Client: A tyrosine sits beside a proline in a loop of MecI, the methicillin resistance regulatory protein. That loop is part of my site on this target: MRLSNSELNVMEVIWNEKYINERNEIQALEVAKVLEKELGWKRNTTYTVLKKLIDKGAIERYYPNYTIKPLVSKEEIAITETERLIDGIFKGSAINYLSTFLSTKKLSSKDIEEIKKMLDKLDKA

My starting minibinder is: MTRDQRSLREIALLLRSAAASLSRAANNGSASAEQMRDALDFADWDLDDAIDITRRLRRRLRREQ

The two are predicted to dock like this:
């Protein structure tokens, strides 16, 4: 499943524990209010994107109060897009992907340190 | 259930949802102006969706006759 930048903006609200309830649900009006405040989106823009997300199967709507639940996690979307890039452009080579990313991305010292910690953890597993 | 029957069911669910939003605000004796505007916004979007599905379904049914 591929999401546009606008769709990801909406999903980041729906995935955010700050806004969702105990059942991992949020009302569409609350999503619209958050995006209006944070990004200046008109409420109708938010509802148009929510309809696209429903059509893609990324979220589910419950009645009557337009309550929304995510059907995909942020991790699932990230994994799917990474696999698509590796399989397509990098022809299944995760090493080529990592080499390209690390050689072109300007990483902070903190970022590099966290990557080293992640690699150390994989070695000990 | 056919595709057209599912469309009729969705129209009905959208109309119920719009009615529920409006009824909650109308029946709340202490509803603020903001709460009434929120109810109208929510209902408007459900009604717009219902009208859109209705128009598409009518066009489909006309072609099948």

Consultant: That is MecI's Tyr63. Nearby, the target offers more tyrosines, Leu29 and the positively charged Lys33, Arg43, Lys51 and Arg61. Your binder presents two helices to them. All structures and binding changes here are computed predictions, with no laboratory measurement behind them.

Client: Each variant builds on the running best. I name substitutions on the binder and their contacts on MecI. What about Phe42Leu, in the second helix, where the ring rests against Asn65 and Tyr66?

Consultant: It is predicted to improve binding and becomes the running best. Leucine meets the target's Leu29 instead; a compact, branched side chain may fit here more easily.

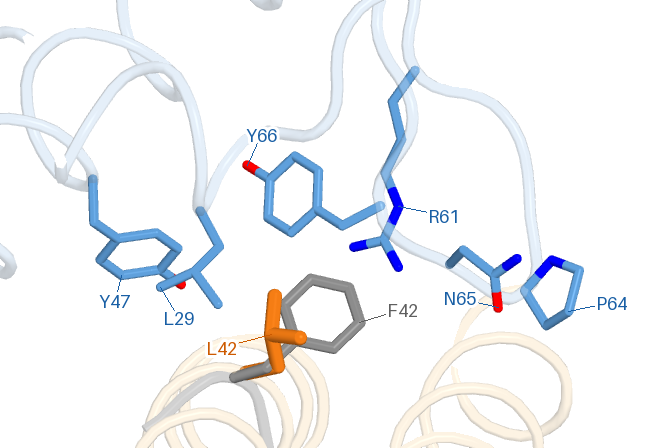
Phe42Leu near MecI's Leu29, Asn65 and Tyr66, with the old side chain gray, the new one orange and target residues blue. Only one of the repeated predictions is pictured each time, with dashes for its possible hydrogen bonds; only those that persist from model to model count as bonds in the text.

Client: And Leu14Thr, Asp41Glu and Leu42Phe? First-helix Leu14 touches Tyr63, Asp41 pairs with Arg43, and Leu42 meets Leu29.

Consultant: The predicted effect is strongly negative. No reliable bound arrangement emerges, so the contacts cannot explain it.

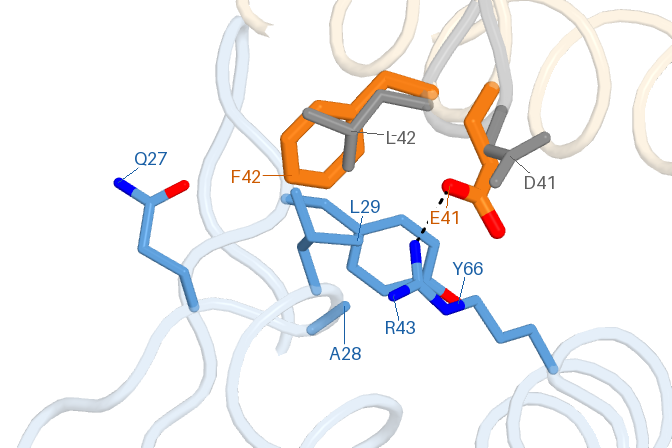
Leu42Phe and Asp41Glu near MecI's Leu29, Arg43 and Tyr66.

Client: What of Leu14Tyr, Arg24Thr and Asp38Phe? Leu14 lies against Tyr63, Arg24 hydrogen-bonds to Asn65, and Asp38 touches Leu29 while bridging Lys33 and Arg43.

Consultant: Together they are predicted to impair binding severely, leaving the binder's placement uncertain. Removing an acid between two positive charges could contribute, but that change is not isolated.

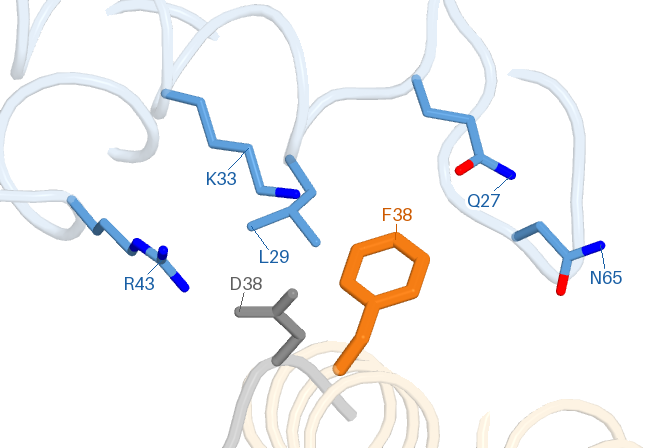
Asp38Phe near MecI's Leu29, Lys33 and Arg43.

Client: How about Leu14Phe, Ser17Thr and Asp48Glu? Leu14 contacts Tyr63, Ser17 hydrogen-bonds to Arg61 and the Pro64 backbone, and Asp48 has no lasting partner.

Consultant: This variant is predicted to be deleterious. Phe14 keeps Tyr63 and Glu48 reaches Lys51, but Thr17 touches Pro64 and Tyr66 without serine's hydrogen bonds. The binder's Asp38 also loses Lys33. Those losses may outweigh the gains.

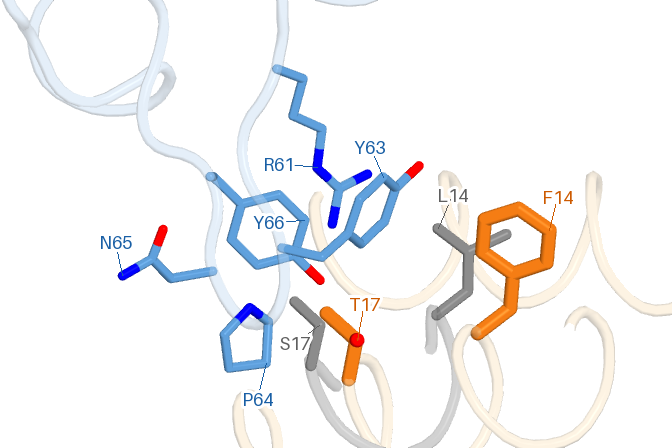
Ser17Thr and Leu14Phe near MecI's Arg61, Tyr63, Pro64 and Tyr66.

Client: And Arg9Ala, Ser17Tyr and Trp45Leu? Arg9 has no steady contact, Ser17 bonds to Arg61 and Pro64, and Trp45 spreads across Ala28, Leu29, Arg43, Asn44, Tyr47 and Tyr66.

Consultant: The predicted effect is positive, and all three carry forward. Ala9 stays clear, Tyr17 lies against Tyr63 and Pro64, and Leu45 meets Tyr47 and Tyr66. The binder's Glu10 and Asp41 gain hydrogen bonds to Tyr63 and Tyr47, respectively. Less bulk at 45 may let the helix settle, though the credit cannot be divided.

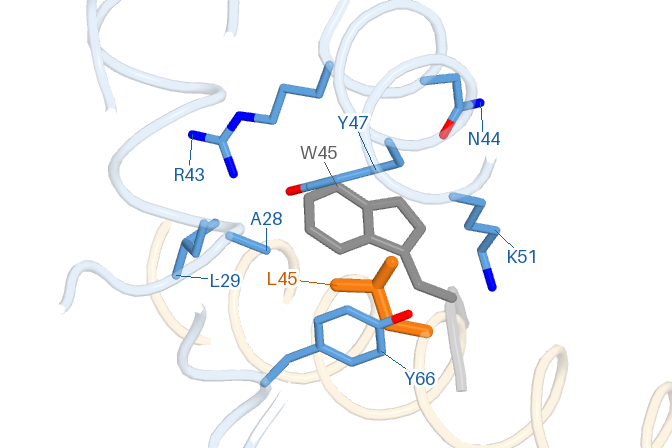
Trp45Leu near MecI's Arg43, Tyr47 and Tyr66.

Client: What does Glu10Lys do to that first-helix hydrogen bond with Tyr63?

Consultant: It is predicted to impair binding. Lysine touches the ring without the bond, and the binder's Asp49 loses Lys51 and Tyr66. Reversing the charge probably suits this basic surface poorly.

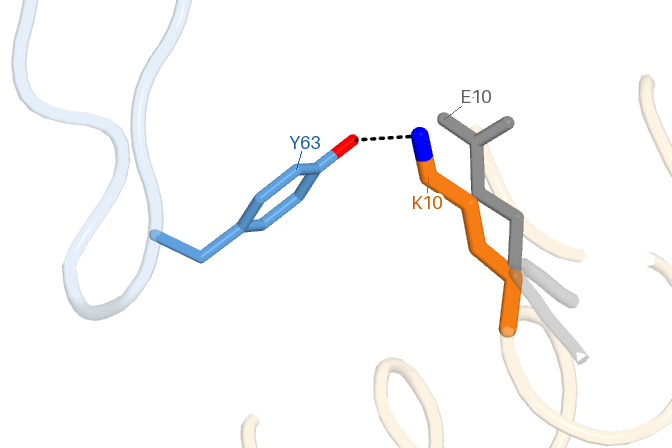
Glu10Lys beside MecI's Tyr63.

Client: And Asp48Ser, where the aspartate now forms a salt bridge with Lys51?

Consultant: That is predicted to be neutral and is not kept. Serine only grazes Lys51, suggesting this bridge is dispensable.

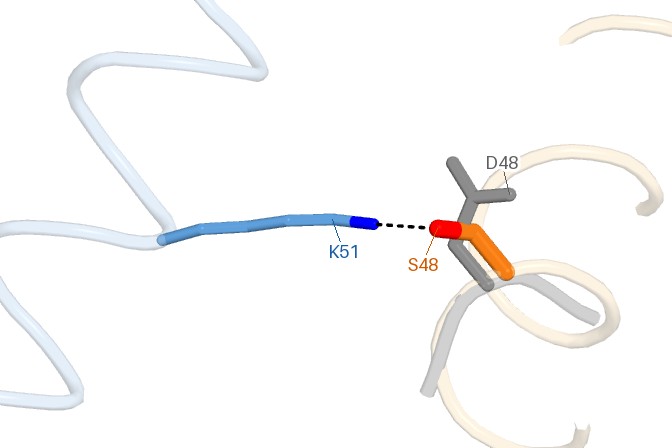
Asp48Ser beside MecI's Lys51.

Client: What about Asp46Asn? This second-helix aspartate pairs with Arg61.

Consultant: It is predicted to be beneficial and joins the running best. Asparagine hydrogen-bonds to the Pro64 backbone, plausibly because its amide can donate a hydrogen bond where a carboxylate cannot. The binder's Asp49 gains a bond to Tyr63, while its Glu10 and Arg24 lose their bonds to the loop.

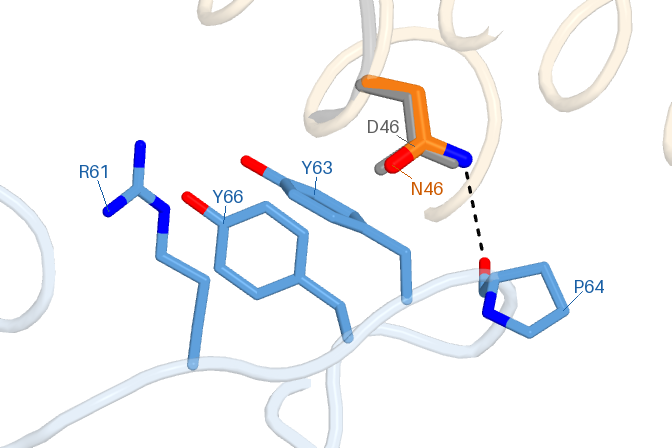
Asp46Asn near MecI's Arg61, Tyr63, Pro64 and Tyr66.

Client: And Tyr17Ser, Arg37Glu and Leu45Phe? Tyr17 covers Tyr63 and Pro64, Arg37 pairs with Glu36 close to Arg43, and Leu45 touches Tyr47 and Tyr66.

Consultant: They are predicted to be highly deleterious. Without a dependable model of the complex, the cause remains open.

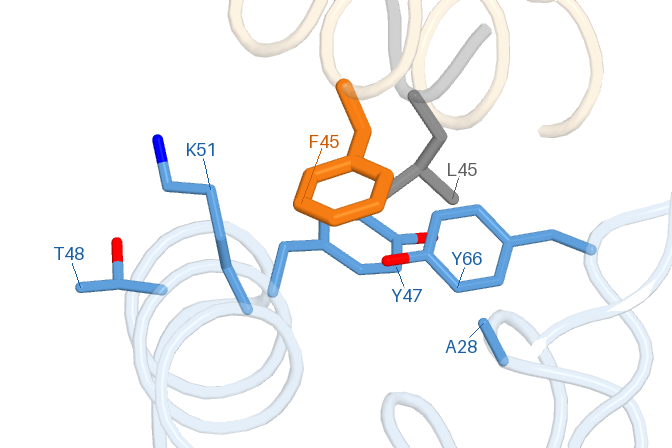
Leu45Phe near MecI's Tyr47, Lys51 and Tyr66.

Client: What about Leu45Met alone, against those same two tyrosines?

Consultant: The predicted effect is negative. Methionine keeps both and adds Ala28, so extra contact is no guarantee. Leucine's branched shape may fit better than a longer, flexible chain.

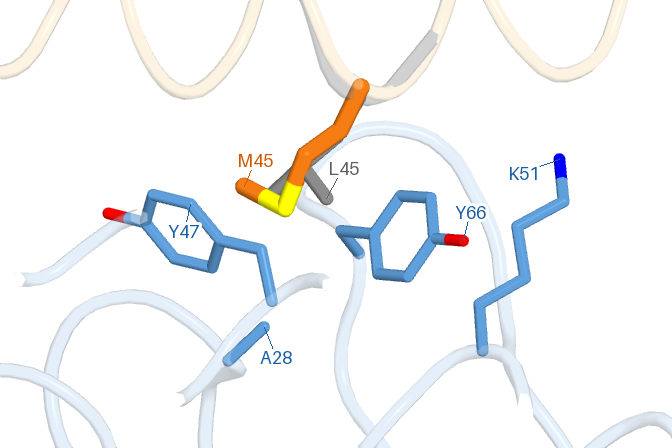
Leu45Met near MecI's Ala28, Tyr47 and Tyr66.

Client: How do Glu34Trp, Asp41Ala and Asn46His fare? Glu34 pairs with Lys33, Asp41 bonds to Arg43 and Tyr47, and Asn46 to the Pro64 backbone.

Consultant: The combination is predicted to impair binding. His46 keeps the backbone bond and adds Tyr63 and Tyr66, but Trp34 merely brushes Arg43, and Ala41 only leans on Leu29 and Tyr47. Losing both acids is a plausible cause.

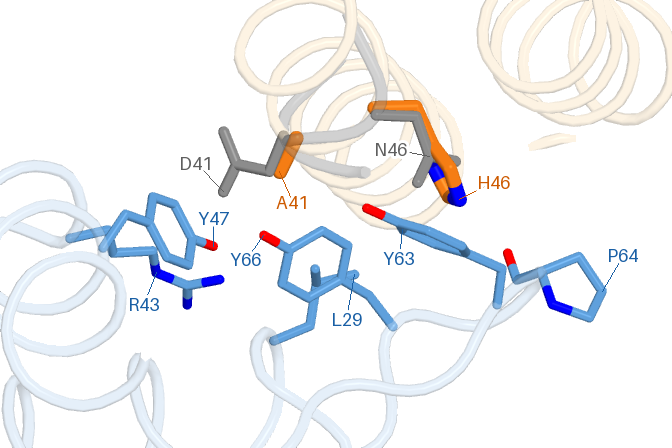
Asp41Ala and Asn46His near MecI's Arg43, Tyr47, Pro64 and Tyr66.

Client: And Asp38Ser, where the aspartate touches Leu29 and bridges Lys33 and Arg43?

Consultant: Its predicted effect is large and negative. Serine hardly reaches Leu29 or Arg43, and both salt bridges vanish. A carboxylate between these two cations appears to anchor the second helix.

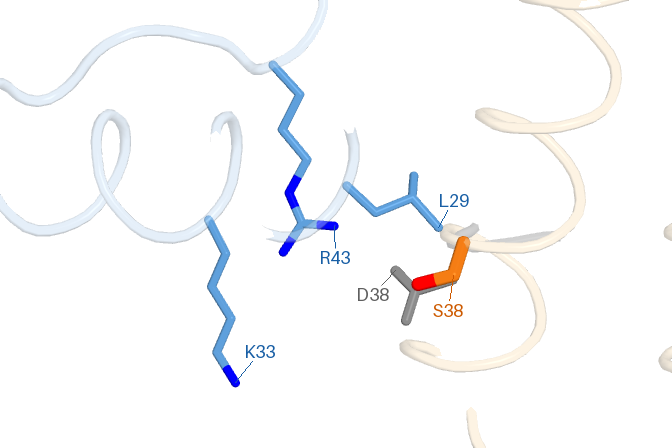
Asp38Ser near MecI's Leu29, Lys33 and Arg43.

Client: What of Asp41Glu alone, at the position bonded to Arg43 and Tyr47?

Consultant: It is predicted to leave binding about the same, so aspartate stays. Glutamate keeps both bonds and reaches Leu29, while the binder's Asp38 loses Arg43. Either acid seems to serve.

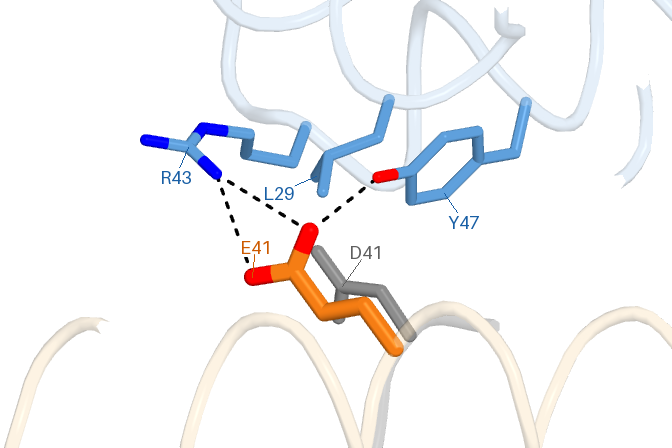
Asp41Glu near MecI's Leu29, Arg43 and Tyr47.

Client: And Leu42Met? The leucine now rests against Asn65.

Consultant: This is predicted to be deleterious. Methionine touches Leu29 and Asn65, but the binder's Asn46 loses its bond to Pro64. A longer side chain may disturb the fit against the loop.

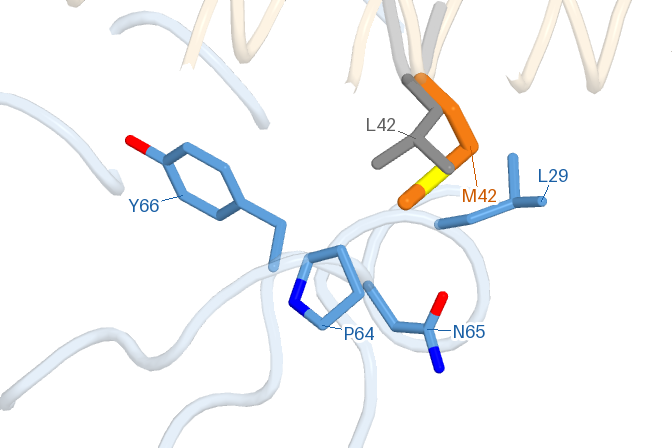
Leu42Met near MecI's Leu29, Pro64 and Asn65.

Client: What about Arg37Glu, Leu42Phe and Leu45Trp? Arg37 pairs with Glu36, Leu42 touches Asn65, and Leu45 meets Tyr47 and Tyr66.

Consultant: They are predicted to impair binding greatly. Glu37 finds no steady partner, Phe42 adds Tyr66, and Trp45 spreads widely, reaching Ala32 and Arg43. Meanwhile the binder's Asp41 loses Tyr47 and its Glu34 loses Lys33. The rings may crowd out polar contacts, though the charge reversal could also matter.

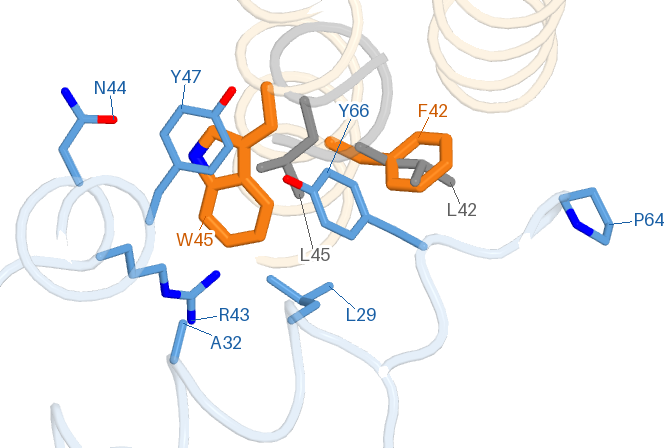
Leu45Trp and Leu42Phe near MecI's Leu29, Arg43, Tyr47 and Tyr66.

Client: And Ala25Pro in the first helix with Glu64Gln in the second? Neither position holds a contact with MecI.

Consultant: The pair is predicted to improve binding, and both are kept. Neither new residue engages the target, so contacts do not explain the gain.

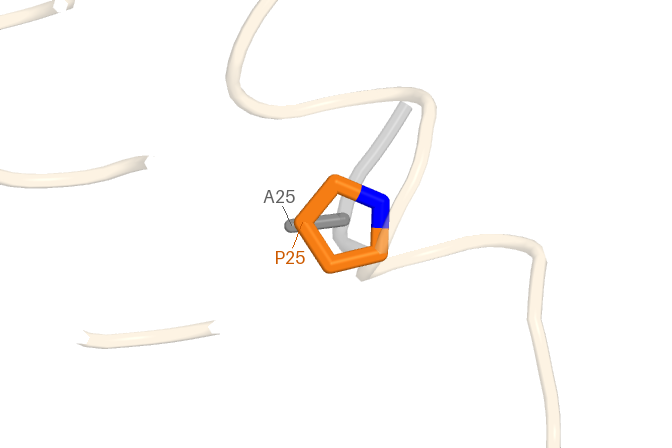
Ala25Pro, with no target residue close enough to be drawn.

Client: How about Ser32Thr in the connecting loop, with Asp44Ser and Leu61Ile in the second helix? None has a steady target partner.

Consultant: The predicted effect is neutral, and they are not kept. The replacements also stay off the interface, which probably explains the tolerance.

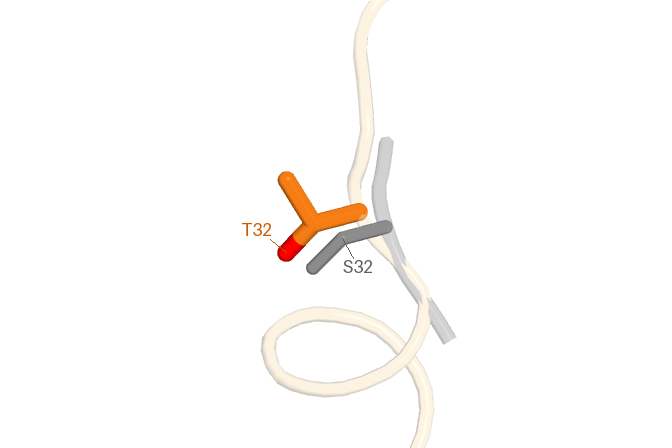
Ser32Thr, with no target residue near enough to be shown.

Client: Which design comes out best overall?

Consultant: The one combining Arg9Ala, Ser17Tyr, Ala25Pro, Phe42Leu, Trp45Leu, Asp46Asn and Glu64Gln. It is predicted to bind far better than the start, with a confidently modelled interface: MTRDQRSLAEIALLLRYAAASLSRPANNGSASAEQMRDALDLADLNLDDAIDITRRLRRRLRRQQ

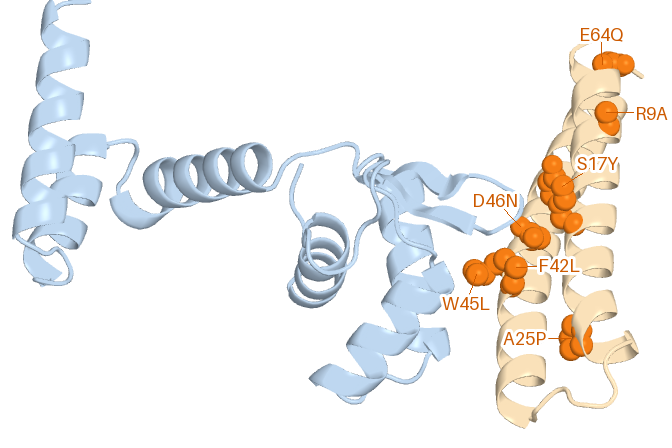
The final complex, with MecI pale blue, the binder pale orange and side chains that differ from the start as orange spheres.

Client: So what does MecI want from a binder?

Consultant: The predictions favor a second helix combining acids with compact hydrophobic residues. The clearest need is the binder's Asp38, between the target's Lys33 and Arg43. Either acid suits binder position 41, facing Arg43 and Tyr47. Leucine is preferred at 42, beside the target's Asn65, and at 45, against its Tyr47 and Tyr66. Asparagine at 46 suits the backbone of MecI's Pro64.

In the final model, the binder's Leu14 and Tyr17 cover the target's Tyr63, its Asp49 engages Arg61, Tyr63 and Tyr66, and its Asp52 pairs with Lys51, although none of these is tested alone. The predictions argue against removing the acid at binder position 38, placing lysine at 10, or using methionine at 42 or 45. They also disfavor phenylalanine at 42 and, less certainly, large rings at 45, however much surface those cover.